Editing a nanobody against Brockia lithotrophica acylphosphatase

The target was acylphosphatase from Brockia lithotrophica: MKRLFLRIVGRVQGVGYRAFVLREATRRGITGWVRNEPDGSVTAEVQGDDRSLSDLLLALKEGPPAARVDDLVIEERPVIPEEKSFRIAYR

The starting nanobody, numbered sequentially rather than by an antibody scheme, was: QVQLVESGGGLVQPGGSLRLSCVASGFTVSSYNMNWFRQAPGKEREFVAGVFSVLGNPYYADSVKGRFTVSRDDAKNTVYLQMNSLKPEDTGVYYCKRVSADPSNNLWGQGTQVTVSS

Here is the predicted structure of the unmutated complex.
């Protein structure tokens, strides 16, 4: 069980990226959140087992068809016990 | 003090192989995403392959999938790019890049030349 902070840089807003992250994370039992940032990037925190996180990272680097992911930066964060869902955040 | 040094480039015939090394000093490679980029003359640098900091899984540009393999040796603090089935289009200067959440902490090596020509 790990928790990762992600910063996704590229053409990633206005292209369905957050909905894509929600779908891919939920399908894999990954909990956390995803958010648009004022600078045009997308940030997320994602929590799950190593295999699910590895699969998610590959999917997020590809992105939905309309997106162009230039970079996906990762930092480890402390696990949040008993987190139960993935959500789109607005703050 | 903090630096990346690429090596292993050279001249090779089409269909050949090369193994590039990127030796890091002053930081631990497993703490960052480590990417390979390349630049052909007159073109912008383009992403080739990388390895995620956490979990260590690799990712590739479509143009190199199945031919190139990126790996990381934490004991030697080194990232490798094994390049197989090389094509003339692979010619360029190959750069190692340390990626961080703060863009001011991005770090590039000096590059190593790869030339694929008969």
């Amino acid at each position: 069980m790990k928790r990762l902070f992600l910063r996704i840089v590229g053409r990633v807003q206005g292209v369905g990226y957050r909905a894509f992250v929600l779908r891919e994370a939920t399908r894999r039992g990954i909990t956390g959140w995803v958010r648009n940032e004022p600078d045009g990037s997308v940030t997320a925190e994602v929590q799950g087992d190593d295999r699910s996180l590895s699969d998610l990272l590959l999917a997020l680097k590809e992105g939905p068809p309309a997106a162009r992911v230039d970079d996906l930066v990762i930092e480890e964060r402390p696990v949040i016990p008993e987190e139960k869902s993935f959500r789109i955040a607005y703050r | 003090q903090v630096q990346l040094v690429e090596s292993g480039g050279g001249l090779v015939q089409p269909g050949g192989s090369l193994r590039l090394s990127c030796v890091a000093s002053g930081f631990t490679v497993s703490s960052y995403n480590m990417n390979w980029f390349r630049q052909a003359p007159g073109k912008e640098r383009e992403f080739v392959a990388g390895v995620f900091s956490v979990l260590g899984n690799p990712y590739y540009a479509d143009s190199v999938k199945g031919r190139f393999t990126v790996s990381r040796d934490d004991a030697k603090n080194t990232v490798y790019l094994q390049m197989n089935s090389l094509k003339p289009e692979d010619t360029g200067v190959y750069y190692c890049k340390r990626v961080s959440a703060d863009p001011s902490n991005n770090l590039w090596g000096q590059g190593t030349q790869v030339t694929v020509s008969s």

Every structure and binding effect described here was predicted by computation, and none was measured.

The first round changed the binder's serine 31 to methionine in CDR1 and alanine 101 to arginine in CDR3. Given these edits, the model expected diminished binding. Neither the starting design nor the variant could be placed reliably on the target, so no contacts explained the loss, and the starting design remained the current lead.

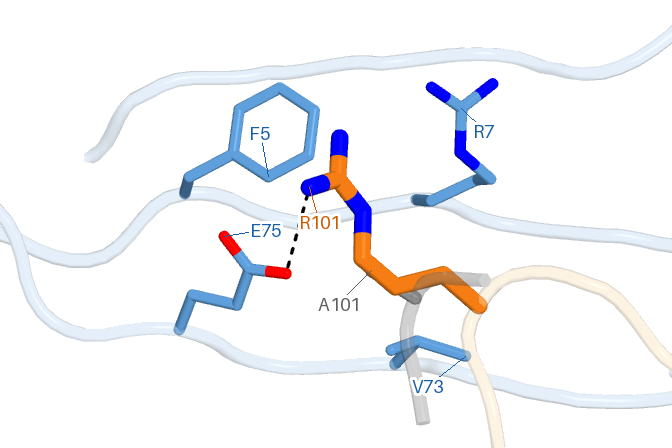
Alanine 101 to arginine near the target's Arg7, Val73 and Glu75, with the old side chain gray, the new one orange and target residues blue. In every panel, a dashed line is a polar contact in that particular model; the text goes by what most predictions agree on, which may be fewer bonds.

The serine 53 to tryptophan variant, altered in CDR2, was built from the current lead and was predicted to be the weaker binder. It put a bulky ring in place of a small side chain, but with both poses uncertain I could not point to a clash.

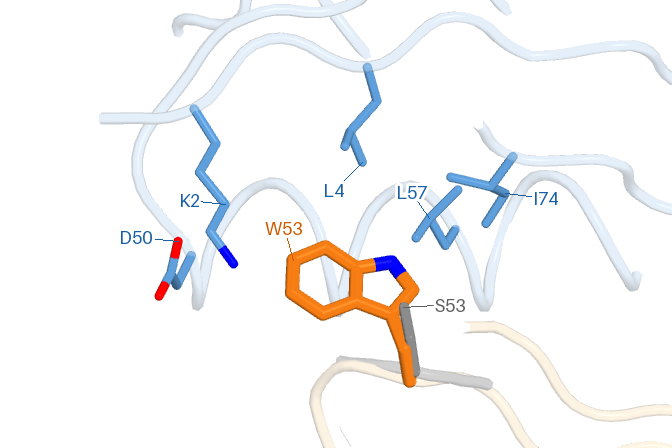
Serine 53 to tryptophan, with the old binder laid onto the new pose, near the target's Leu4, Leu57 and Ile74.

With serine 100 to glycine in CDR3, predicted binding held about steady. Glycine generally loosens a backbone, but the binding position stayed unresolved and the edit was not kept.

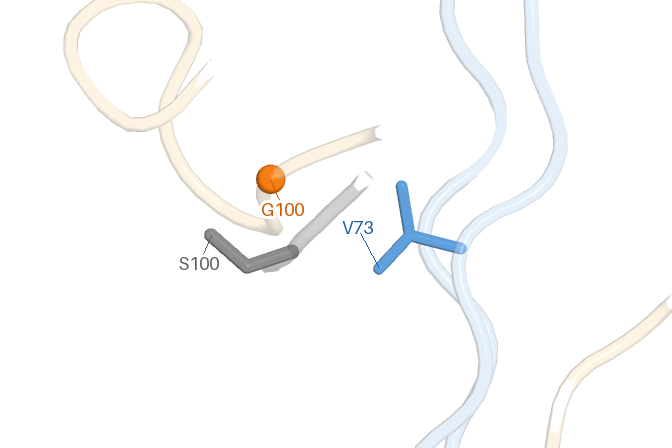
Serine 100 to glycine near the target's Val73.

As for phenylalanine 52 to leucine in CDR2, the binder ended up worse in the prediction. Leucine kept the hydrophobic character and gave up the aromatic ring, though there was still no dependable pose to show what that cost.

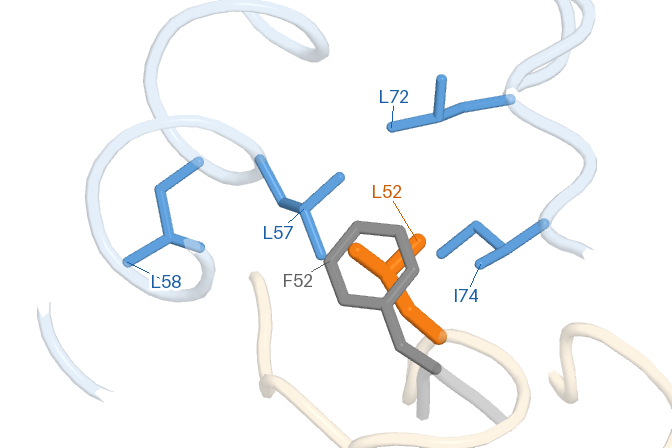
Phenylalanine 52 to leucine near the target's Leu57, Leu58, Leu72 and Ile74.

For serine 53 to alanine together with valine 54 to isoleucine, the computed change in binding was a large increase. This variant became the current lead, and it had a credible pose against a helix and the neighboring strands of the target. The binder's Ile54 rested on the target's Leu4 and Glu76, while its Ala53 just grazed the target's Ile74. Losing a hydroxyl and gaining a carbon plausibly suited this partly greasy surface, although the round could not divide the credit between the edits.

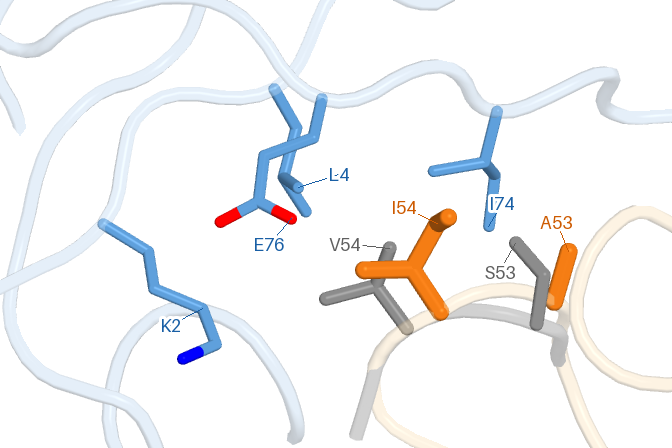
Valine 54 to isoleucine and serine 53 to alanine near the target's Lys2, Leu4, Ile74 and Glu76.

Given leucine 55 to methionine in CDR2, the model expected sharply diminished binding. The leucine had sat against the target's Lys2, Leu4, Asp50 and Leu53, and methionine traded the last of these for Leu57. Elsewhere the binder's Ala101 reached the target's Val73, but its Phe52 lost the target's Leu58. I suspect the compact, branched leucine fitted between helix and strand better than a flexible chain did.

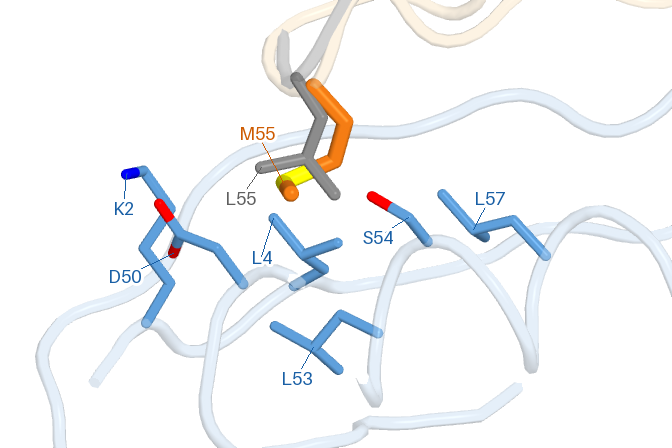
Leucine 55 to methionine among the target's Lys2, Leu4, Asp50, Leu53 and Leu57.

The next round made a tyrosine 59 to glutamate variant of the current lead, and it was modelled as much the weaker binder. The CDR2 tyrosine had lain against the target's Lys61; with glutamate, the pose became unreliable. An acid beside a lysine looks attractive, but the ring's broad contact with the lysine side chain was probably worth more than an opposite charge.

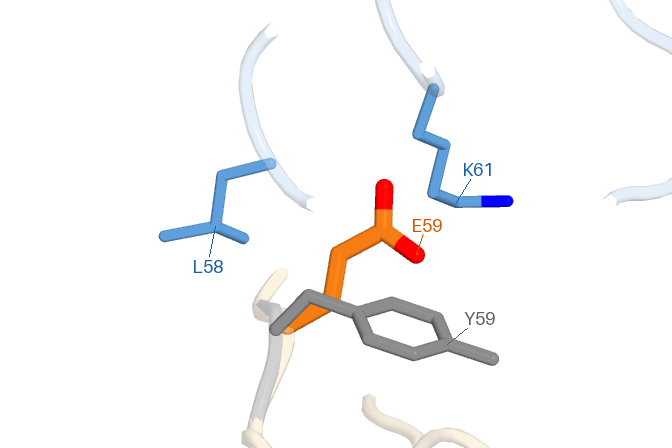
Tyrosine 59 to glutamate, laid onto the earlier design's pose, beside the target's Leu58 and Lys61.

With leucine 55 to arginine and proline 58 to leucine, predicted binding deteriorated badly. The binder's Leu55 had been nestled among the target's Lys2, Leu4, Asp50 and Leu53, and its Pro58 had only brushed the target's Leu58. The variant had no trustworthy placement. Arginine may have fitted poorly despite the nearby aspartate, or removing proline may have loosened CDR2; either could have been responsible.

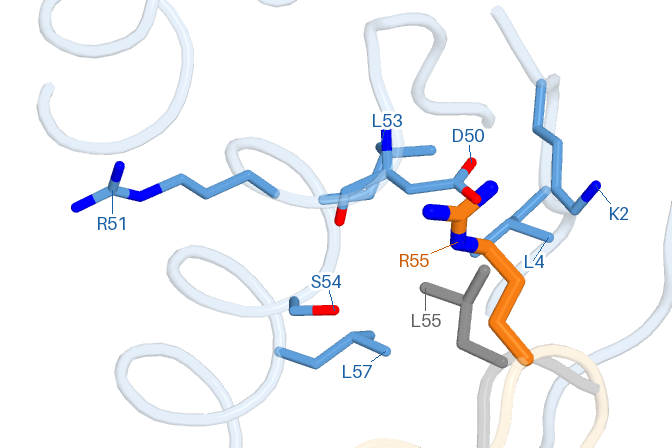
Leucine 55 to arginine, laid onto the earlier design's pose, near the target's Lys2, Leu4, Asp50 and Leu53.

As for asparagine 57 to histidine with tyrosine 59 to arginine, the binder ended up far worse in the model. The asparagine had touched the target's Ser54 and hydrogen bonded to its backbone, and the tyrosine had leaned on the target's Lys61. Afterward the pose was uncertain. Arginine would have brought positive charge next to that lysine, but its effect could not be separated from the histidine's.

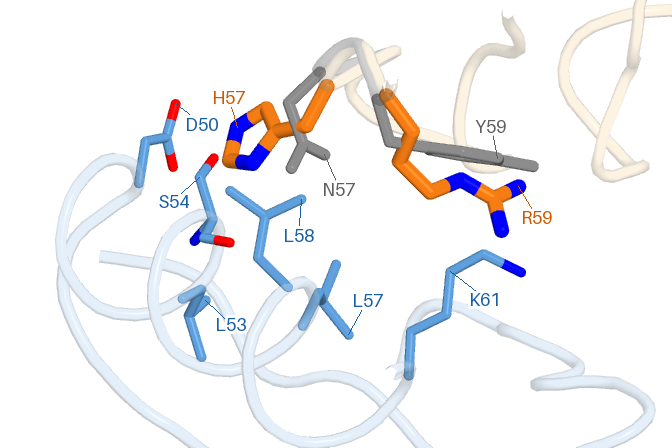
Asparagine 57 to histidine and tyrosine 59 to arginine, laid onto the earlier design's pose, near the target's Ser54, Leu58 and Lys61.

For asparagine 33 to threonine in CDR1, the computed change in binding was an increase, and the edit joined the current lead. Both residues hydrogen bonded to the backbone of the target's Leu72, so the new contacts lay elsewhere. The binder's Phe52 now packed against that same Leu72, and its Lys97 formed a salt bridge with the target's Asp71. The shorter threonine may have let the binder settle closer to this strand.

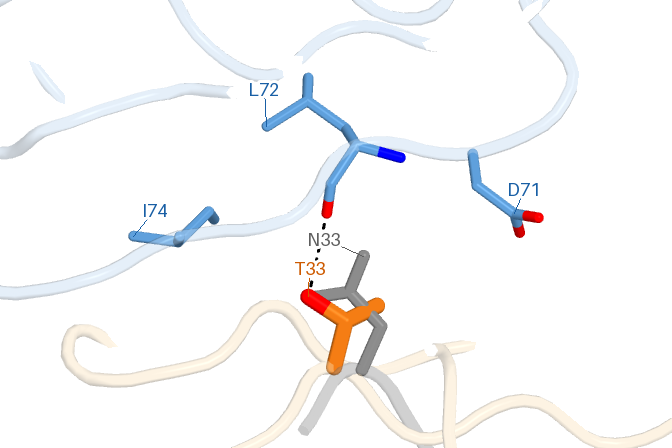
Asparagine 33 to threonine beside the target's Asp71, Leu72 and Ile74.

Given tyrosine 59 to asparagine, the model expected greatly diminished binding. The tyrosine's contact with the target's Lys61 gave way to an unresolved pose. A neutral polar residue had now fared as poorly as an acidic one, which pointed to loss of the large aromatic side chain as the common cause.

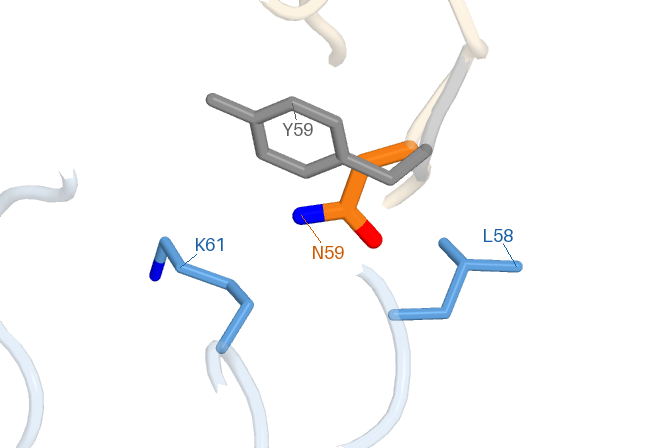
Tyrosine 59 to asparagine, laid onto the earlier design's pose, beside the target's Leu58 and Lys61.

The isoleucine 54 to phenylalanine variant, built from the current lead, was predicted to be by far the weaker binder. Isoleucine had touched the target's Leu4 and Glu76, whereas the ring lay along Ile74, Glu75 and Glu76 and no longer met Leu4. The larger side chain apparently could not use the same hydrophobic spot, and its new neighbors did not compensate.

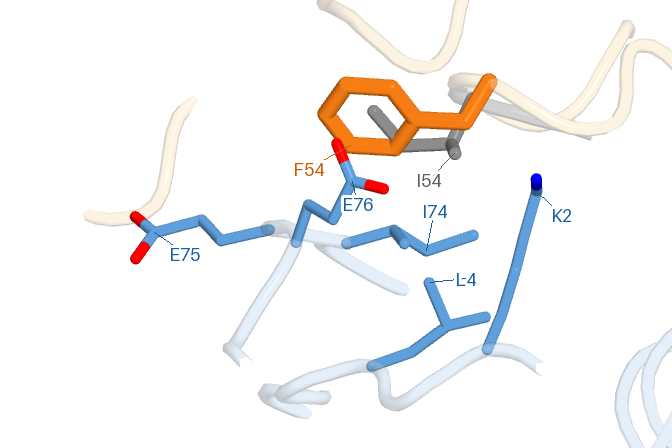
Isoleucine 54 to phenylalanine near the target's Leu4, Ile74, Glu75 and Glu76.

With phenylalanine 52 to leucine and tyrosine 59 to glutamate, predicted binding deteriorated steeply. The phenylalanine had contacted the target's Leu57, Leu58, Lys61, Leu72 and Ile74, and the tyrosine had shared Lys61. Without the two rings, the binder could not be placed with confidence. Each edit had been unfavorable alone in an earlier design, so both may have contributed.

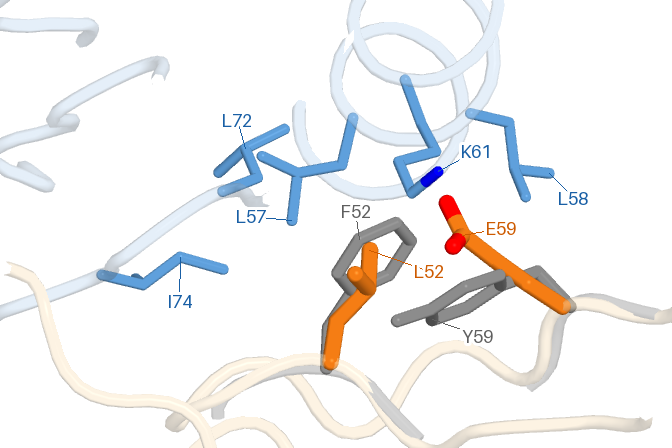
Phenylalanine 52 to leucine and tyrosine 59 to glutamate, laid onto the earlier design's pose, near the target's Leu57, Lys61, Leu72 and Ile74.

As for alanine 101 to leucine, the binder ended up worse in the prediction. Alanine had touched the target's Val73, and leucine extended that contact to Arg7 and Glu75. Pushing a greasy side chain toward two charged residues may have hindered their hydration without offering either a polar partner.

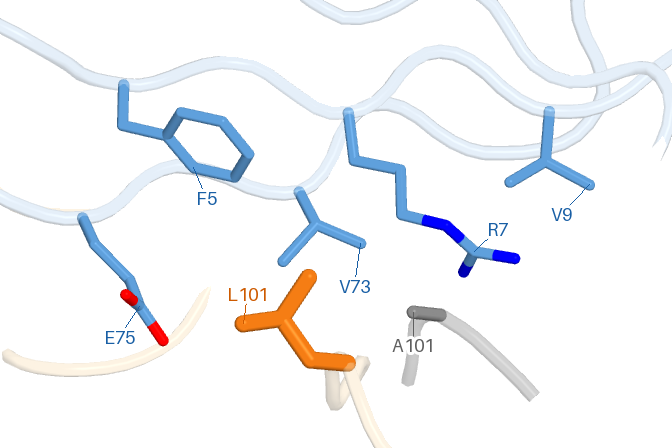
Alanine 101 to leucine near the target's Arg7, Val73 and Glu75.

For alanine 53 to serine, which restored the starting residue, the computed change in binding was a large decrease. Alanine had made only a glancing contact with the target's Ile74, yet with serine the pose lost its certainty. Since the binder's Ile54 was still present, this showed that the alanine mattered in its own right.

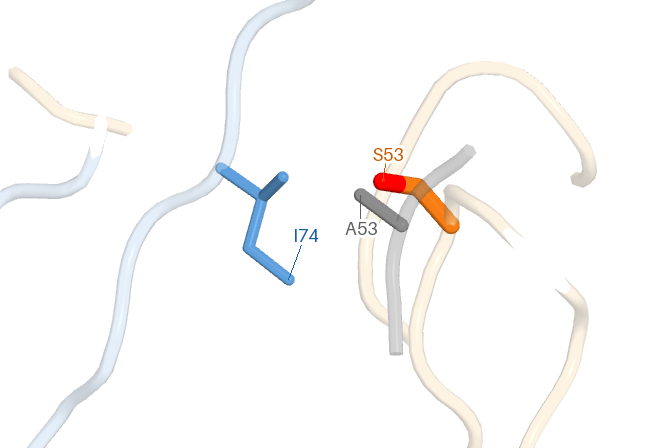
Alanine 53 to serine beside the target's Ile74.

Given asparagine 57 to valine in CDR2, the model expected greatly improved binding, and the variant became the current lead. Valine gave up the hydrogen bond to the backbone of the target's Ser54, but still packed against that residue and also reached the target's Leu58. Hydrophobic contact with the helix seemed to be worth more than the bond, perhaps because water could satisfy those polar groups equally well.

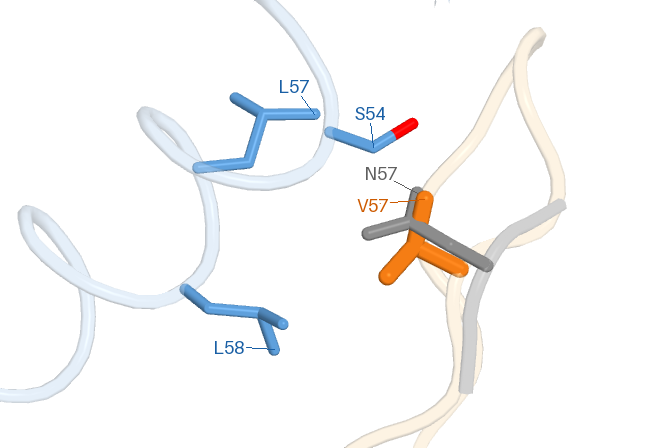
Asparagine 57 to valine against the target's Ser54, Leu57 and Leu58.

The alanine 53 to serine variant was then built from this new lead, and it was predicted to be much the weaker binder. This time the pose survived, with serine skimming the target's Ile74 just as alanine had. The contacts therefore did not explain the loss. A hydroxyl might have been costly beside a hydrophobic residue, or it might have changed the shape of CDR2.

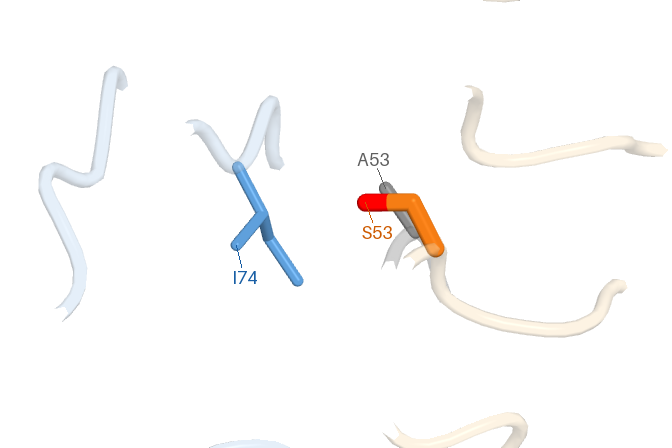
Alanine 53 to serine next to the target's Ile74.

With phenylalanine 52 to tryptophan and isoleucine 54 to tryptophan, predicted binding deteriorated severely. The phenylalanine had been lodged against the target's Leu57, Lys61, Leu72 and Ile74, and the isoleucine against Lys2, Leu4 and Glu76. No reliable pose remained. Two such large rings probably overfilled the space, though neither could be blamed individually.

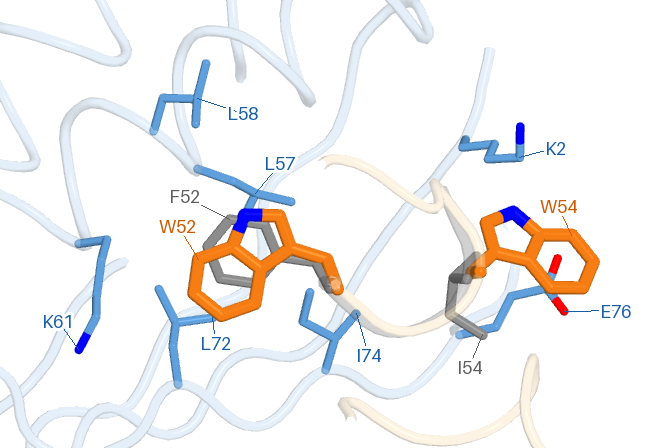
Phenylalanine 52 to tryptophan and isoleucine 54 to tryptophan, laid near the target's Lys2, Leu57, Lys61, Leu72, Ile74 and Glu76.

As for phenylalanine 52 to isoleucine, the binder ended up far worse in the model. Isoleucine kept contact with the target's Leu57 and Ile74 but lost Lys61 and Leu72. Together with the leucine result, this suggested that hydrophobicity alone was insufficient, and that the ring's reach was needed to span helix and strand.

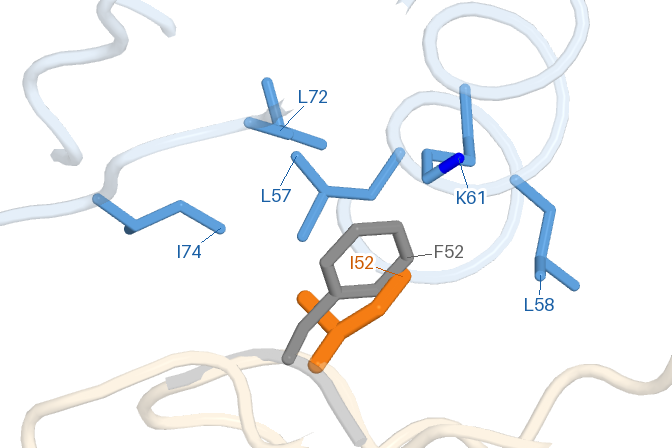
Phenylalanine 52 to isoleucine among the target's Leu57, Lys61, Leu72 and Ile74.

The best design overall carried asparagine 33 to threonine, serine 53 to alanine, valine 54 to isoleucine and asparagine 57 to valine. It had a confidently modelled interface and was predicted to bind far better than the starting design.

Its sequence was: QVQLVESGGGLVQPGGSLRLSCVASGFTVSSYTMNWFRQAPGKEREFVAGVFAILGVPYYADSVKGRFTVSRDDAKNTVYLQMNSLKPEDTGVYYCKRVSADPSNNLWGQGTQVTVSS

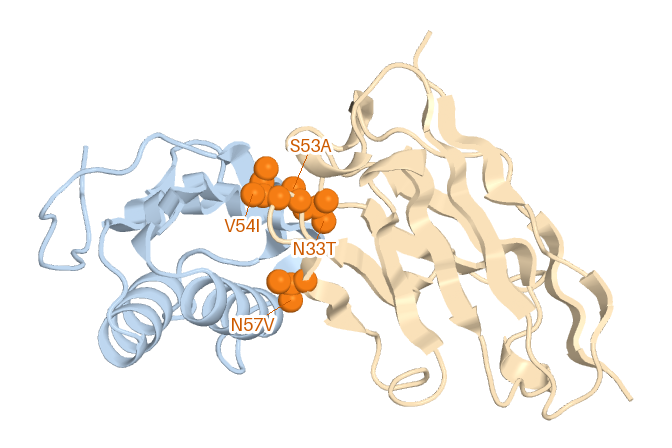
The whole final complex, with the target pale blue, the binder pale orange and side chains that differ from the start as orange spheres.

Against this target, the predictions favored a closely fitted, hydrophobic CDR2 laid across the helix and adjacent strands. The binder's Phe52 bridged the target's Leu57, Lys61, Leu72 and Ile74, and its Tyr59 also covered Lys61; both positions did best with these aromatic residues. Branched aliphatic side chains suited the binder's position 54 (isoleucine on the target's Lys2, Leu4 and Glu76), position 55 (leucine on Lys2, Asp50 and Leu53) and position 57 (valine on Ser54 and Leu58). Position 53 favored the small, nonpolar alanine.

Beyond CDR2, the preferred design used Thr33 to hydrogen bond to the backbone of the target's Leu72, and Ala101 to touch the target's Arg7. Its Lys97 and Val99, neither of which was varied, met the target's Asp71 through a salt bridge and packing, respectively. The predictions argued against aliphatic replacements at binder position 52, a hydroxyl at 53, a ring at 54, methionine at 55, smaller polar or acidic residues at 59 and extra bulk at 101. Throughout, they favored a side chain of the right shape over one that merely touched more of the target.